User: The target is a bacterial Activator of Hsp90 ATPase homologue 1/2-like C-terminal domain-containing protein.

Target sequence: MTDLTIEKPVQLSPEWAFQLISAPEFLPSWWGPKGITLGEHDLDFTRPGPWSSVMIEPENGWHRVSGEVIGVTAGQAVELSWAWHDRETGDRGHESRVRLAVRADGQGGTILTLQQTGLADAESARLHHEGCASSLDRIDRLVTPAGPIP

Starting binder: QFTQEEMEFGLFLKVLVYWYARENGEDEDEVVEKLRAAFKESGKDAVSFLEELIDKLDDENFKDRFRRFLESFADVLESGGGEEVMEYFFERQ

In silico complex, binder last:
């Protein structure tokens, strides 16, 4: 299997959920798996054009990923190309496609969908699934109120 | 329980804290503690406090967008729901 799909329900309107997955003031707040510090970045999925980010693991160094925003369906979805950079050469490696989308859940909330296609092999797909799931779980921290809920 | 609009306001607050912390090179939990103390000590209502906080951000484009977000929560803030979310967000450690 070289493709992955993750769905995550969130208690946000579709409008707010779309801003969360596309807008440059929101993307950085959840971008990257748990434990990653976001370094230099250009994260704006509201329009076609290049994007990039550096993900910093304090004990394991940095990882650069980049691509193009291929298309935007306003209020609904963004489509990106995605490739990791070789740390020594800086060259972009194997390219895949990512789609981030929102849809109403019928109860005032939203289902977020992340699809990634064209991954190199099954092991790459498994690792990306783990990383993407971890990144989407950071959204839970943003949506859940701080402190105990009664 | 928080309404969906109150949850969205909470998201707004956390993102505002994220940017403030990042611009100042501070830890988010430490920023929450600092803002909790400042809000409590100020005696200001939530709108006034948040307007001043937004004014402290460096990025002018984000300031403008955050001001517009704050305006969109006027009903929540007038009903007292927004202050409930702020107090919950800031009081729990």
């Amino acid at each position: 299997m070289t493709d992955l799909t993750i769905e995550k329900p969130v208690q946000l309107s579709p409008e707010w959920a779309f801003q969360l997955i596309s807008a440059p003031e929101f993307l950085p707040s959840w971008w990257g798996p748990k434990g990653i510090t976001l370094g230099e970045h250009d994260l704006d999925f509201t329009r076609p054009g290049p994007w990039s980010s550096v993900m910093i693991e304090p004990e394991n160094g940095w990882h650069r990923v980049s691509g193009e925003v291929i298309g935007v369906t306003a209020g609904q979805a963004v489509e990106l190309s995605w490739a990791w950079h070789d740390r020594e050469t800086g060259d972009r490696g194997h390219e895949s496609r990512v789609r981030l989308a929102v849809r109403a859940d019928g109860q005032g909330g939203t289902i977020l969908t992340l699809q990634q296609t064209g991954l190199a092999d099954a092991e790459s797909a498994r690792l990306h699934h783990e990383g993407c799931a971890s990144s989407l779980d950071r959204i839970d921290r943003l949506v859940t109120p701080a402190g105990p809920i009664p | 329980q928080f309404t969906q609009e109150e949850m969205e306001f909470g998201l707004f607050l956390k993102v505002l804290v994220y940017w403030y912390a990042r611009e100042n090179g501070e830890d988010e939990d430490e920023v929450v503690e600092k803002l909790r103390a400042a809000f409590k000590e100020s005696g200001k209502d939530a709108v006034s406090f948040l307007e001043e906080l937004i004014d402290k951000l460096d990025d002018e484009n984000f300031k403008d967008r955050f001001r517009r977000f704050l305006e969109s929560f006027a009903d929540v803030l007038e009903s007292g729901g927004g202050e409930e979310v702020m107090e919950y967000f800031f009081e729990r450690q």

Every structure and binding outcome here comes from computation rather than experiment.

Is E91A predicted to be a favourable change? The binder's Glu91 sits in a loop and has no stable contact with the target.

Reply: It is predicted to be neutral. Ala91 makes no lasting contact either, so the lost charge probably has little to do with the interface. The starting binder remains the baseline.

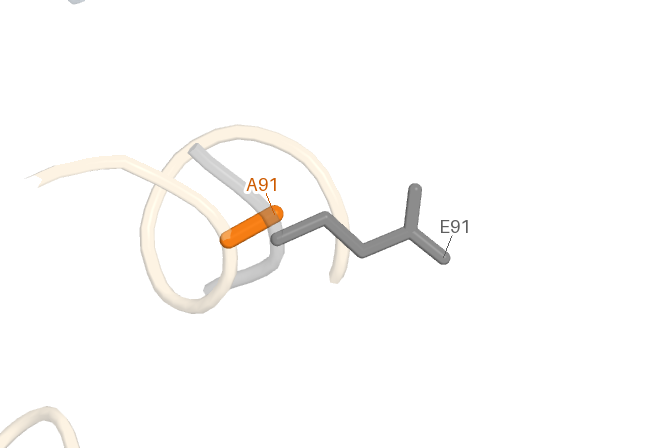
E91A, with no target residue near enough to draw; close-ups show the old side chain in gray, the new one in orange and target residues in blue. Here and below, any dashes link polar atoms that lie close in one sampled model; the text counts only contacts that most of the models share.

User: Is K14R+F69L predicted to make it bind better? Lys14, in the binder's helix 1, hydrogen-bonds to the backbone of target Arg141 and Thr144 and rests on Leu142. Phe69, in helix 4, lies against target Trp16, Gln19 and Phe26.

Reply: No, predicted binding stays about the same, and the baseline stands. Arg14 keeps Leu142 but loses the hydrogen bonds, while Leu69 keeps Trp16 and Phe26. Preserving a positive charge at 14 and a hydrophobic side chain at 69 may be enough.

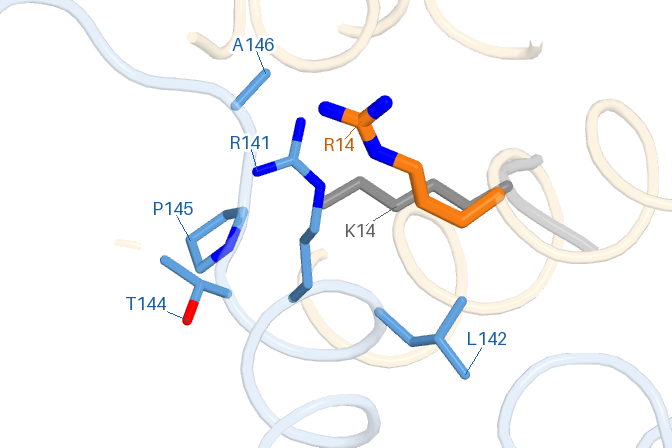
K14R beside target Arg141, Leu142 and Thr144.

User: Does E8S+K14I+F62R tend to improve or spoil modelled binding? Besides Lys14, this replaces helix 1's Glu8, which hydrogen-bonds to target Ser13 and touches Leu12 and Trp16, and helix 4's Phe62, which covers target Pro24 and Glu25.

Reply: It spoils predicted binding badly and is dropped. Ser8 retains only Trp16, apparently too short to reach Ser13. Ile14 touches Leu142 but its side chain cannot hydrogen-bond, and Arg62 finds no steady partner. Any of these losses could be responsible.

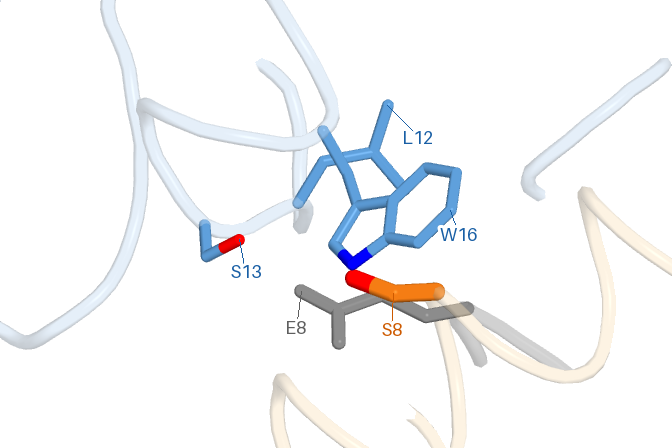
E8S with target Leu12, Ser13 and Trp16.

User: Would K14W+F73A be expected to make it worse or better? Lys14 bonds to the target backbone near Leu142, and Phe73, in the binder's helix 4, leans on target Trp16.

Reply: Much worse, in the model, so neither is kept. Trp14 still meets Leu142 but lacks lysine's charge and hydrogen bonds, and Ala73 no longer reaches Trp16. Losing that aromatic packing is plausibly costly, though the two effects cannot be separated.

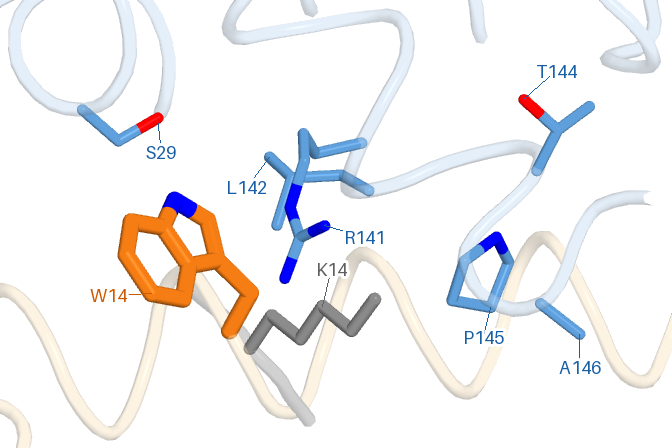
K14W near target Arg141, Leu142 and Thr144.

User: Which way does E8Y+L11I+R22L move computed binding? All are in helix 1. Glu8 holds target Ser13, Leu11 nestles among target Leu12, Trp16 and Leu142, and Arg22 hydrogen-bonds to the backbone of target Leu38 and Gly39.

Reply: Sharply downward, by prediction, leaving the baseline as it is. Tyr8 preserves the glutamate's contacts. Ile11 keeps Leu12 but trades Trp16 and Leu142 for Val143, and Leu22 only grazes Leu38 and His41. The altered hydrophobic fit and the loss of arginine's hydrogen bonds are both reasonable suspects.

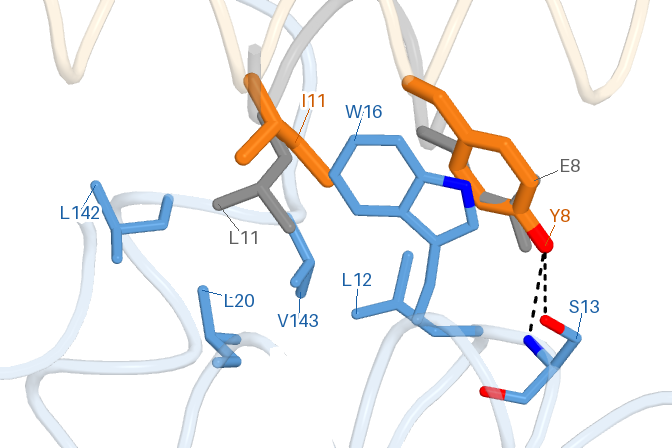
E8Y and L11I among target Leu12, Ser13, Trp16, Leu142 and Val143.

User: After R65A, is it predicted to bind more or less avidly? The binder's Arg65, in helix 4, forms a salt bridge with target Glu25 and a hydrogen bond with Gln19.

Reply: Apparently neither: computed binding looks unchanged, and Arg65 stays. Ala65 still touches Glu25 without either polar interaction. These may be worth little here, as often happens when water competes for charged groups.

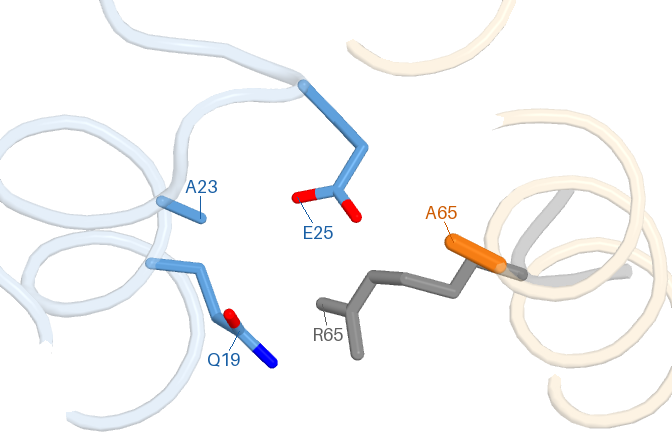
R65A with target Gln19, Ala23 and Glu25.

User: Is Q4H+E8D expected to be favourable? Gln4, in the binder's helix 1, touches target Leu12 and Ser13 and hydrogen-bonds to the Gly108 backbone. Glu8 bonds to Ser13 and meets Leu12 and Trp16.

Reply: No, it is predicted to be strongly unfavourable and is discarded. His4 bonds to the Gly109 backbone instead, and Asp8 keeps Ser13 and Trp16 but loses Leu12. Binder Phe2 and Met7 also come away from target Pro145. Perhaps the shorter acid or the new ring reseats this end of the helix.

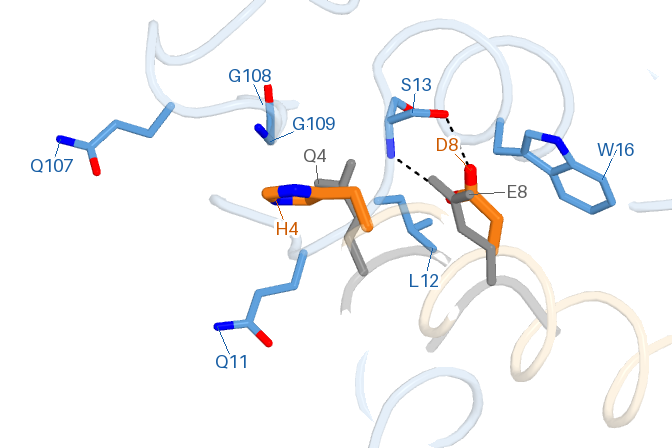
Q4H and E8D near target Leu12, Ser13, Trp16, Gly108 and Gly109.

User: Is M7I+A46L expected to make it bind better? Met7, in helix 1, rests on target Val143 and Pro145. Ala46, in helix 3, has no regular target contact.

Reply: Yes, predicted binding goes up, and this mutant becomes the baseline. Ile7 sits against Gln11 and Val143, while Leu46 stays off the target. Binder Leu11 gains target Phe26 and Val143, and binder Tyr88 gains a backbone hydrogen bond with target Ala146. The stiffer isoleucine may seat the helix better, but Leu46 could also help from within the binder.

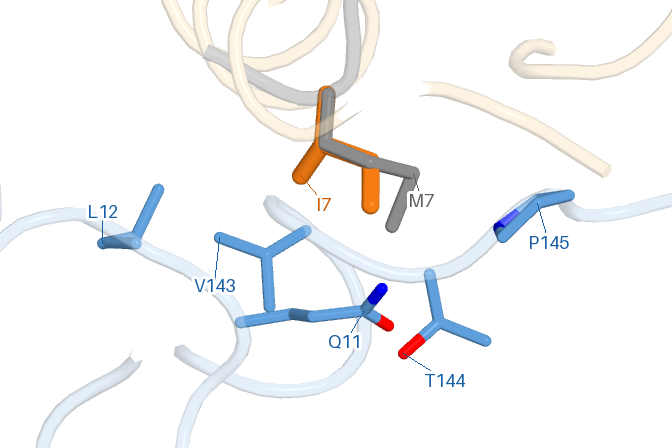
M7I with target Gln11, Val143 and Pro145.

User: Does L11W+F62N tend to improve or spoil predicted binding? The binder's Leu11 is now surrounded by target Leu12, Trp16, Leu20, Phe26, Leu142 and Val143. Phe62 lies on target Pro24 and Glu25.

Reply: It spoils the prediction severely and is rejected. No reliable bound arrangement emerges, so there are no new contacts to describe. Tryptophan may be too bulky for leucine's pocket, and asparagine gives up a broad aromatic face; either could contribute.

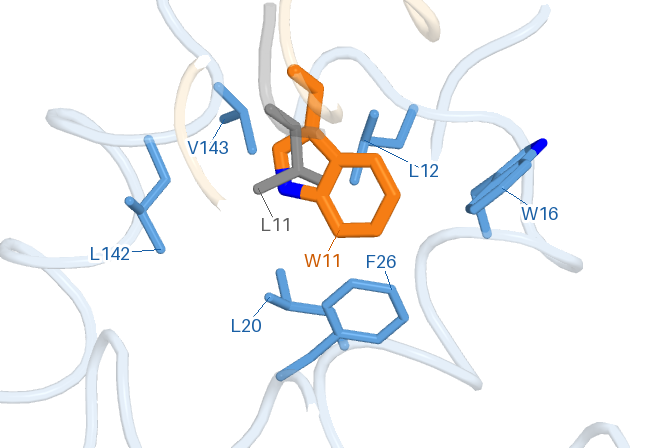
L11W with target Leu12, Trp16, Leu20, Phe26, Leu142 and Val143.

User: Would Q4L be predicted to do worse or better? The binder's Gln4 still touches target Leu12 and Ser13 and bonds to the Gly108 backbone.

Reply: Neither, according to the model, so Gln4 stays. Leu4 settles against Gln11, Leu12 and Gly108. Nonpolar packing seems to make up for the missing hydrogen bond.

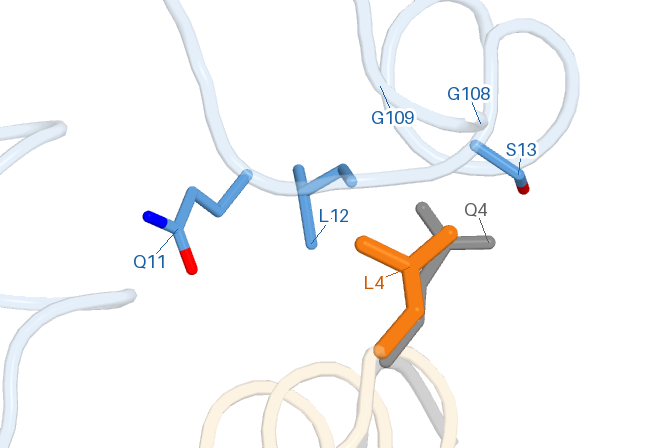
Q4L beside target Gln11, Leu12, Ser13 and Gly108.

User: In what direction does W19K move modelled binding? Trp19, in the binder's helix 1, lies on target Pro28 and hydrogen-bonds to the Glu25 backbone.

Reply: Predicted binding falls steeply, and Trp19 is retained. Lys19 holds no steady contact, the binder shifts on the target, and its Leu11 loses target Leu142. Tryptophan offers a flat ring for proline to stack on and a rigidly placed hydrogen-bond donor, a combination flexible lysine probably cannot replace.

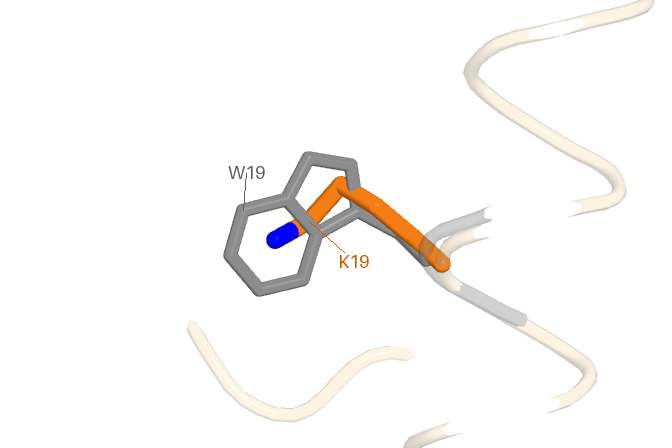
W19K, with the old binder overlaid on the new pose and no target residue close enough to draw.

User: After V32A, is computed binding more or less avid? Val32, in the binder's helix 2, makes no consistent contact with the target.

Reply: More avid, the prediction suggests, so V32A joins the baseline. Ala32 is off the interface too. Binder Gln93 gains target Ala146, while Leu11 loses target Phe26 and Lys14 loses its bond to target Arg141. These contacts do not explain the gain; a change in the binder's own packing is possible.

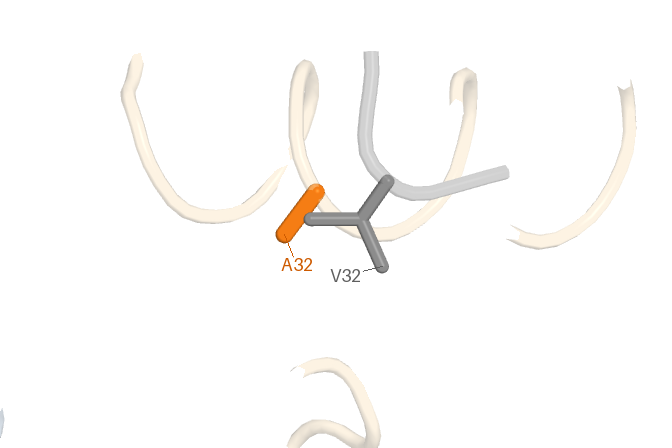
V32A, with no target residue within drawing range.

User: Is F69V+E84P predicted to be favourable? The binder's Phe69 meets target Trp16 and Phe26, and Glu84, in helix 5, just brushes target Pro150.

Reply: It comes out neutral in the prediction and is not adopted. Val69 keeps only Trp16, and Pro84 has no lasting contact. As with leucine earlier, position 69 seems to manage without a large ring.

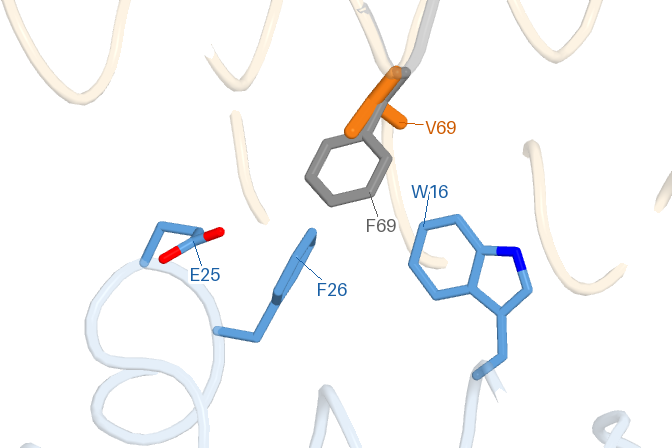
F69V with target Trp16, Glu25 and Phe26.

User: Is K14L predicted to make it bind better? In this baseline, the binder's Lys14 simply rests on target Leu142.

Reply: No, it is predicted to bind far worse, so Lys14 stays. Leu14 also touches Leu142, but binder Tyr18 and Tyr88 lose their hydrogen bonds to target Pro28 and Ala146. Packing alone seems insufficient here. The mutants with isoleucine or tryptophan also fell and the one with arginine held, which suggests a need for a long, positively charged side chain.

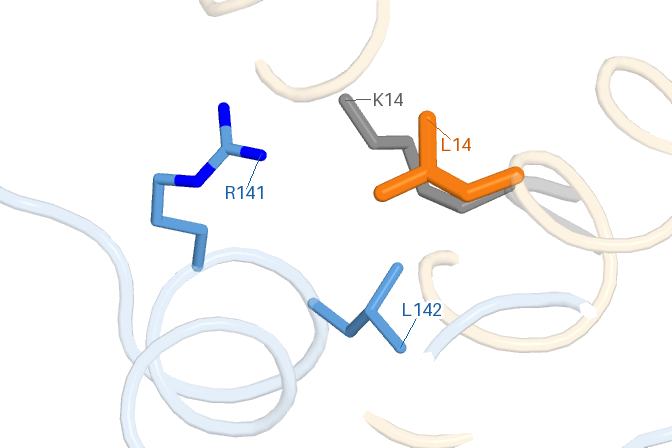
K14L next to target Arg141 and Leu142.

User: Does F2W tend to improve or spoil computed binding? Phe2, in the binder's opening loop, sits on target Pro145.

Reply: It seems to do neither in the model, and the baseline holds. Trp2 extends to Pro148 and Ile149 and hydrogen-bonds to the Gly147 backbone, while contacts with target Ala146 rearrange. This terminal loop of the target may be too flexible to reward extra contact.

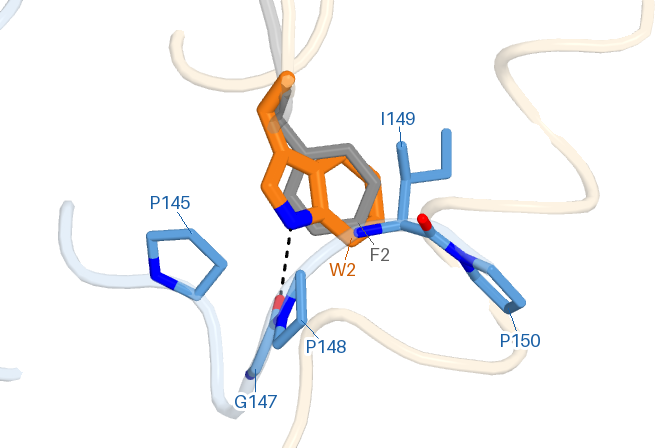
F2W along target Pro145, Gly147, Pro148 and Ile149.

User: Would E91A be expected to do worse or better on this baseline? The binder's Glu91 now skims target Ala146 and Gly147.

Reply: Neither is predicted, so Glu91 remains. Ala91 only brushes Ala146, consistent with a position at the fringe of the interface.

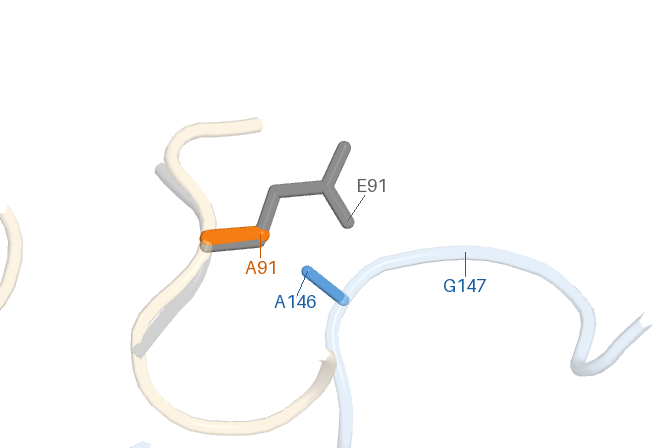
E91A near target Ala146 and Gly147.

User: Which way, if any, does R65E move modelled binding? The binder's Arg65 still forms its salt bridge with target Glu25.

Reply: Predicted binding stays put, as does the baseline. Glu65 touches Glu25 despite their like charges. Together with the alanine result, this suggests that charge at 65 matters little.

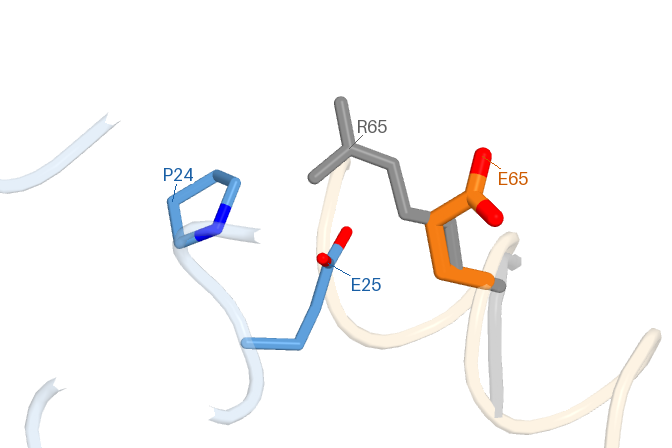
R65E beside target Pro24 and Glu25.

User: After Q4I+E51N+F69H, is it expected to bind more or less avidly? Gln4 touches target Leu12 and Ser13 and bonds to Gly108. Glu51, in helix 3, is off the interface, and Phe69 lies against target Trp16 and Phe26.

Reply: More avidly, by prediction, and this becomes the baseline. Ile4 lies on Leu12 and Gly108, and Asn51 makes no steady contact. His69 keeps both aromatic neighbours and adds a hydrogen bond to Glu25. A ring that can both pack and donate a hydrogen bond is an appealing explanation, but no mutant tests any of these mutations alone.

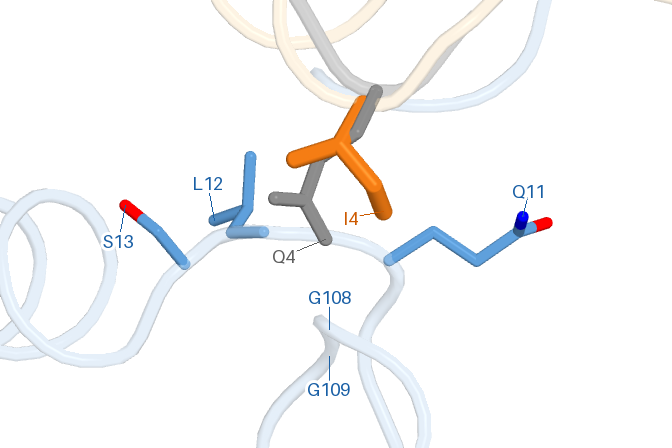
Q4I with target Leu12, Ser13 and Gly108.

User: Which design is best overall?

Reply: The one carrying Q4I+M7I+V32A+A46L+E51N+F69H. It is predicted to bind far better than the starting binder, with a confidently modelled interface.

Final binder: QFTIEEIEFGLFLKVLVYWYARENGEDEDEVAEKLRAAFKESGKDLVSFLNELIDKLDDENFKDRFRRHLESFADVLESGGGEEVMEYFFERQ

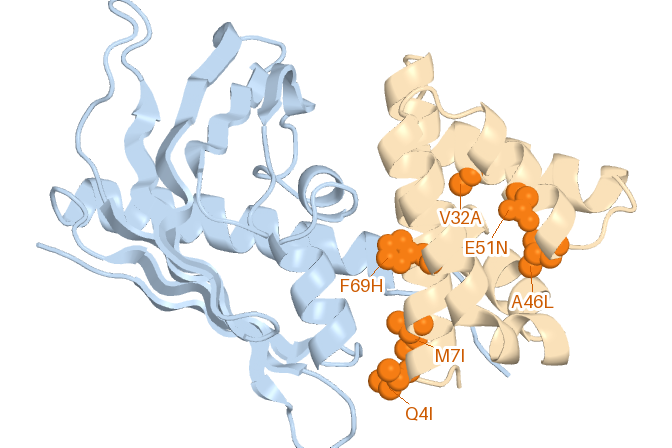
The final complex, with the target in pale blue, the binder in pale orange and side chains that differ from the start as orange spheres.

User: What does this target want from a binder?

Reply: The predictions favour an interface built on the binder's helix 1. The clearest preferences are tryptophan at 19, against target Glu25 and Pro28, and a long, positively charged residue at 14, beside target Leu142. They also favour leucine at 11 for the hydrophobic patch around target Leu12, Leu142 and Val143, glutamate at 8 for target Ser13, and arginine at 22 for the backbone of target Leu38 and Gly39. On helix 4, phenylalanines at 62 and 73 cover target Pro24 and Trp16, respectively. These five positions were only changed alongside others, so the case for each is less certain.

Isoleucines at 4 and 7 and histidine at 69 belong to mutants with better predicted binding, though they share the credit. Alanine at 32 is predicted to help on its own, without touching the target.

The predictions argue against hydrophobic replacements at 14, lysine at 19 and, more tentatively, extra bulk at 11. They show little reward for tuning the charge at 65 or 91, or for enlarging the ring at 2.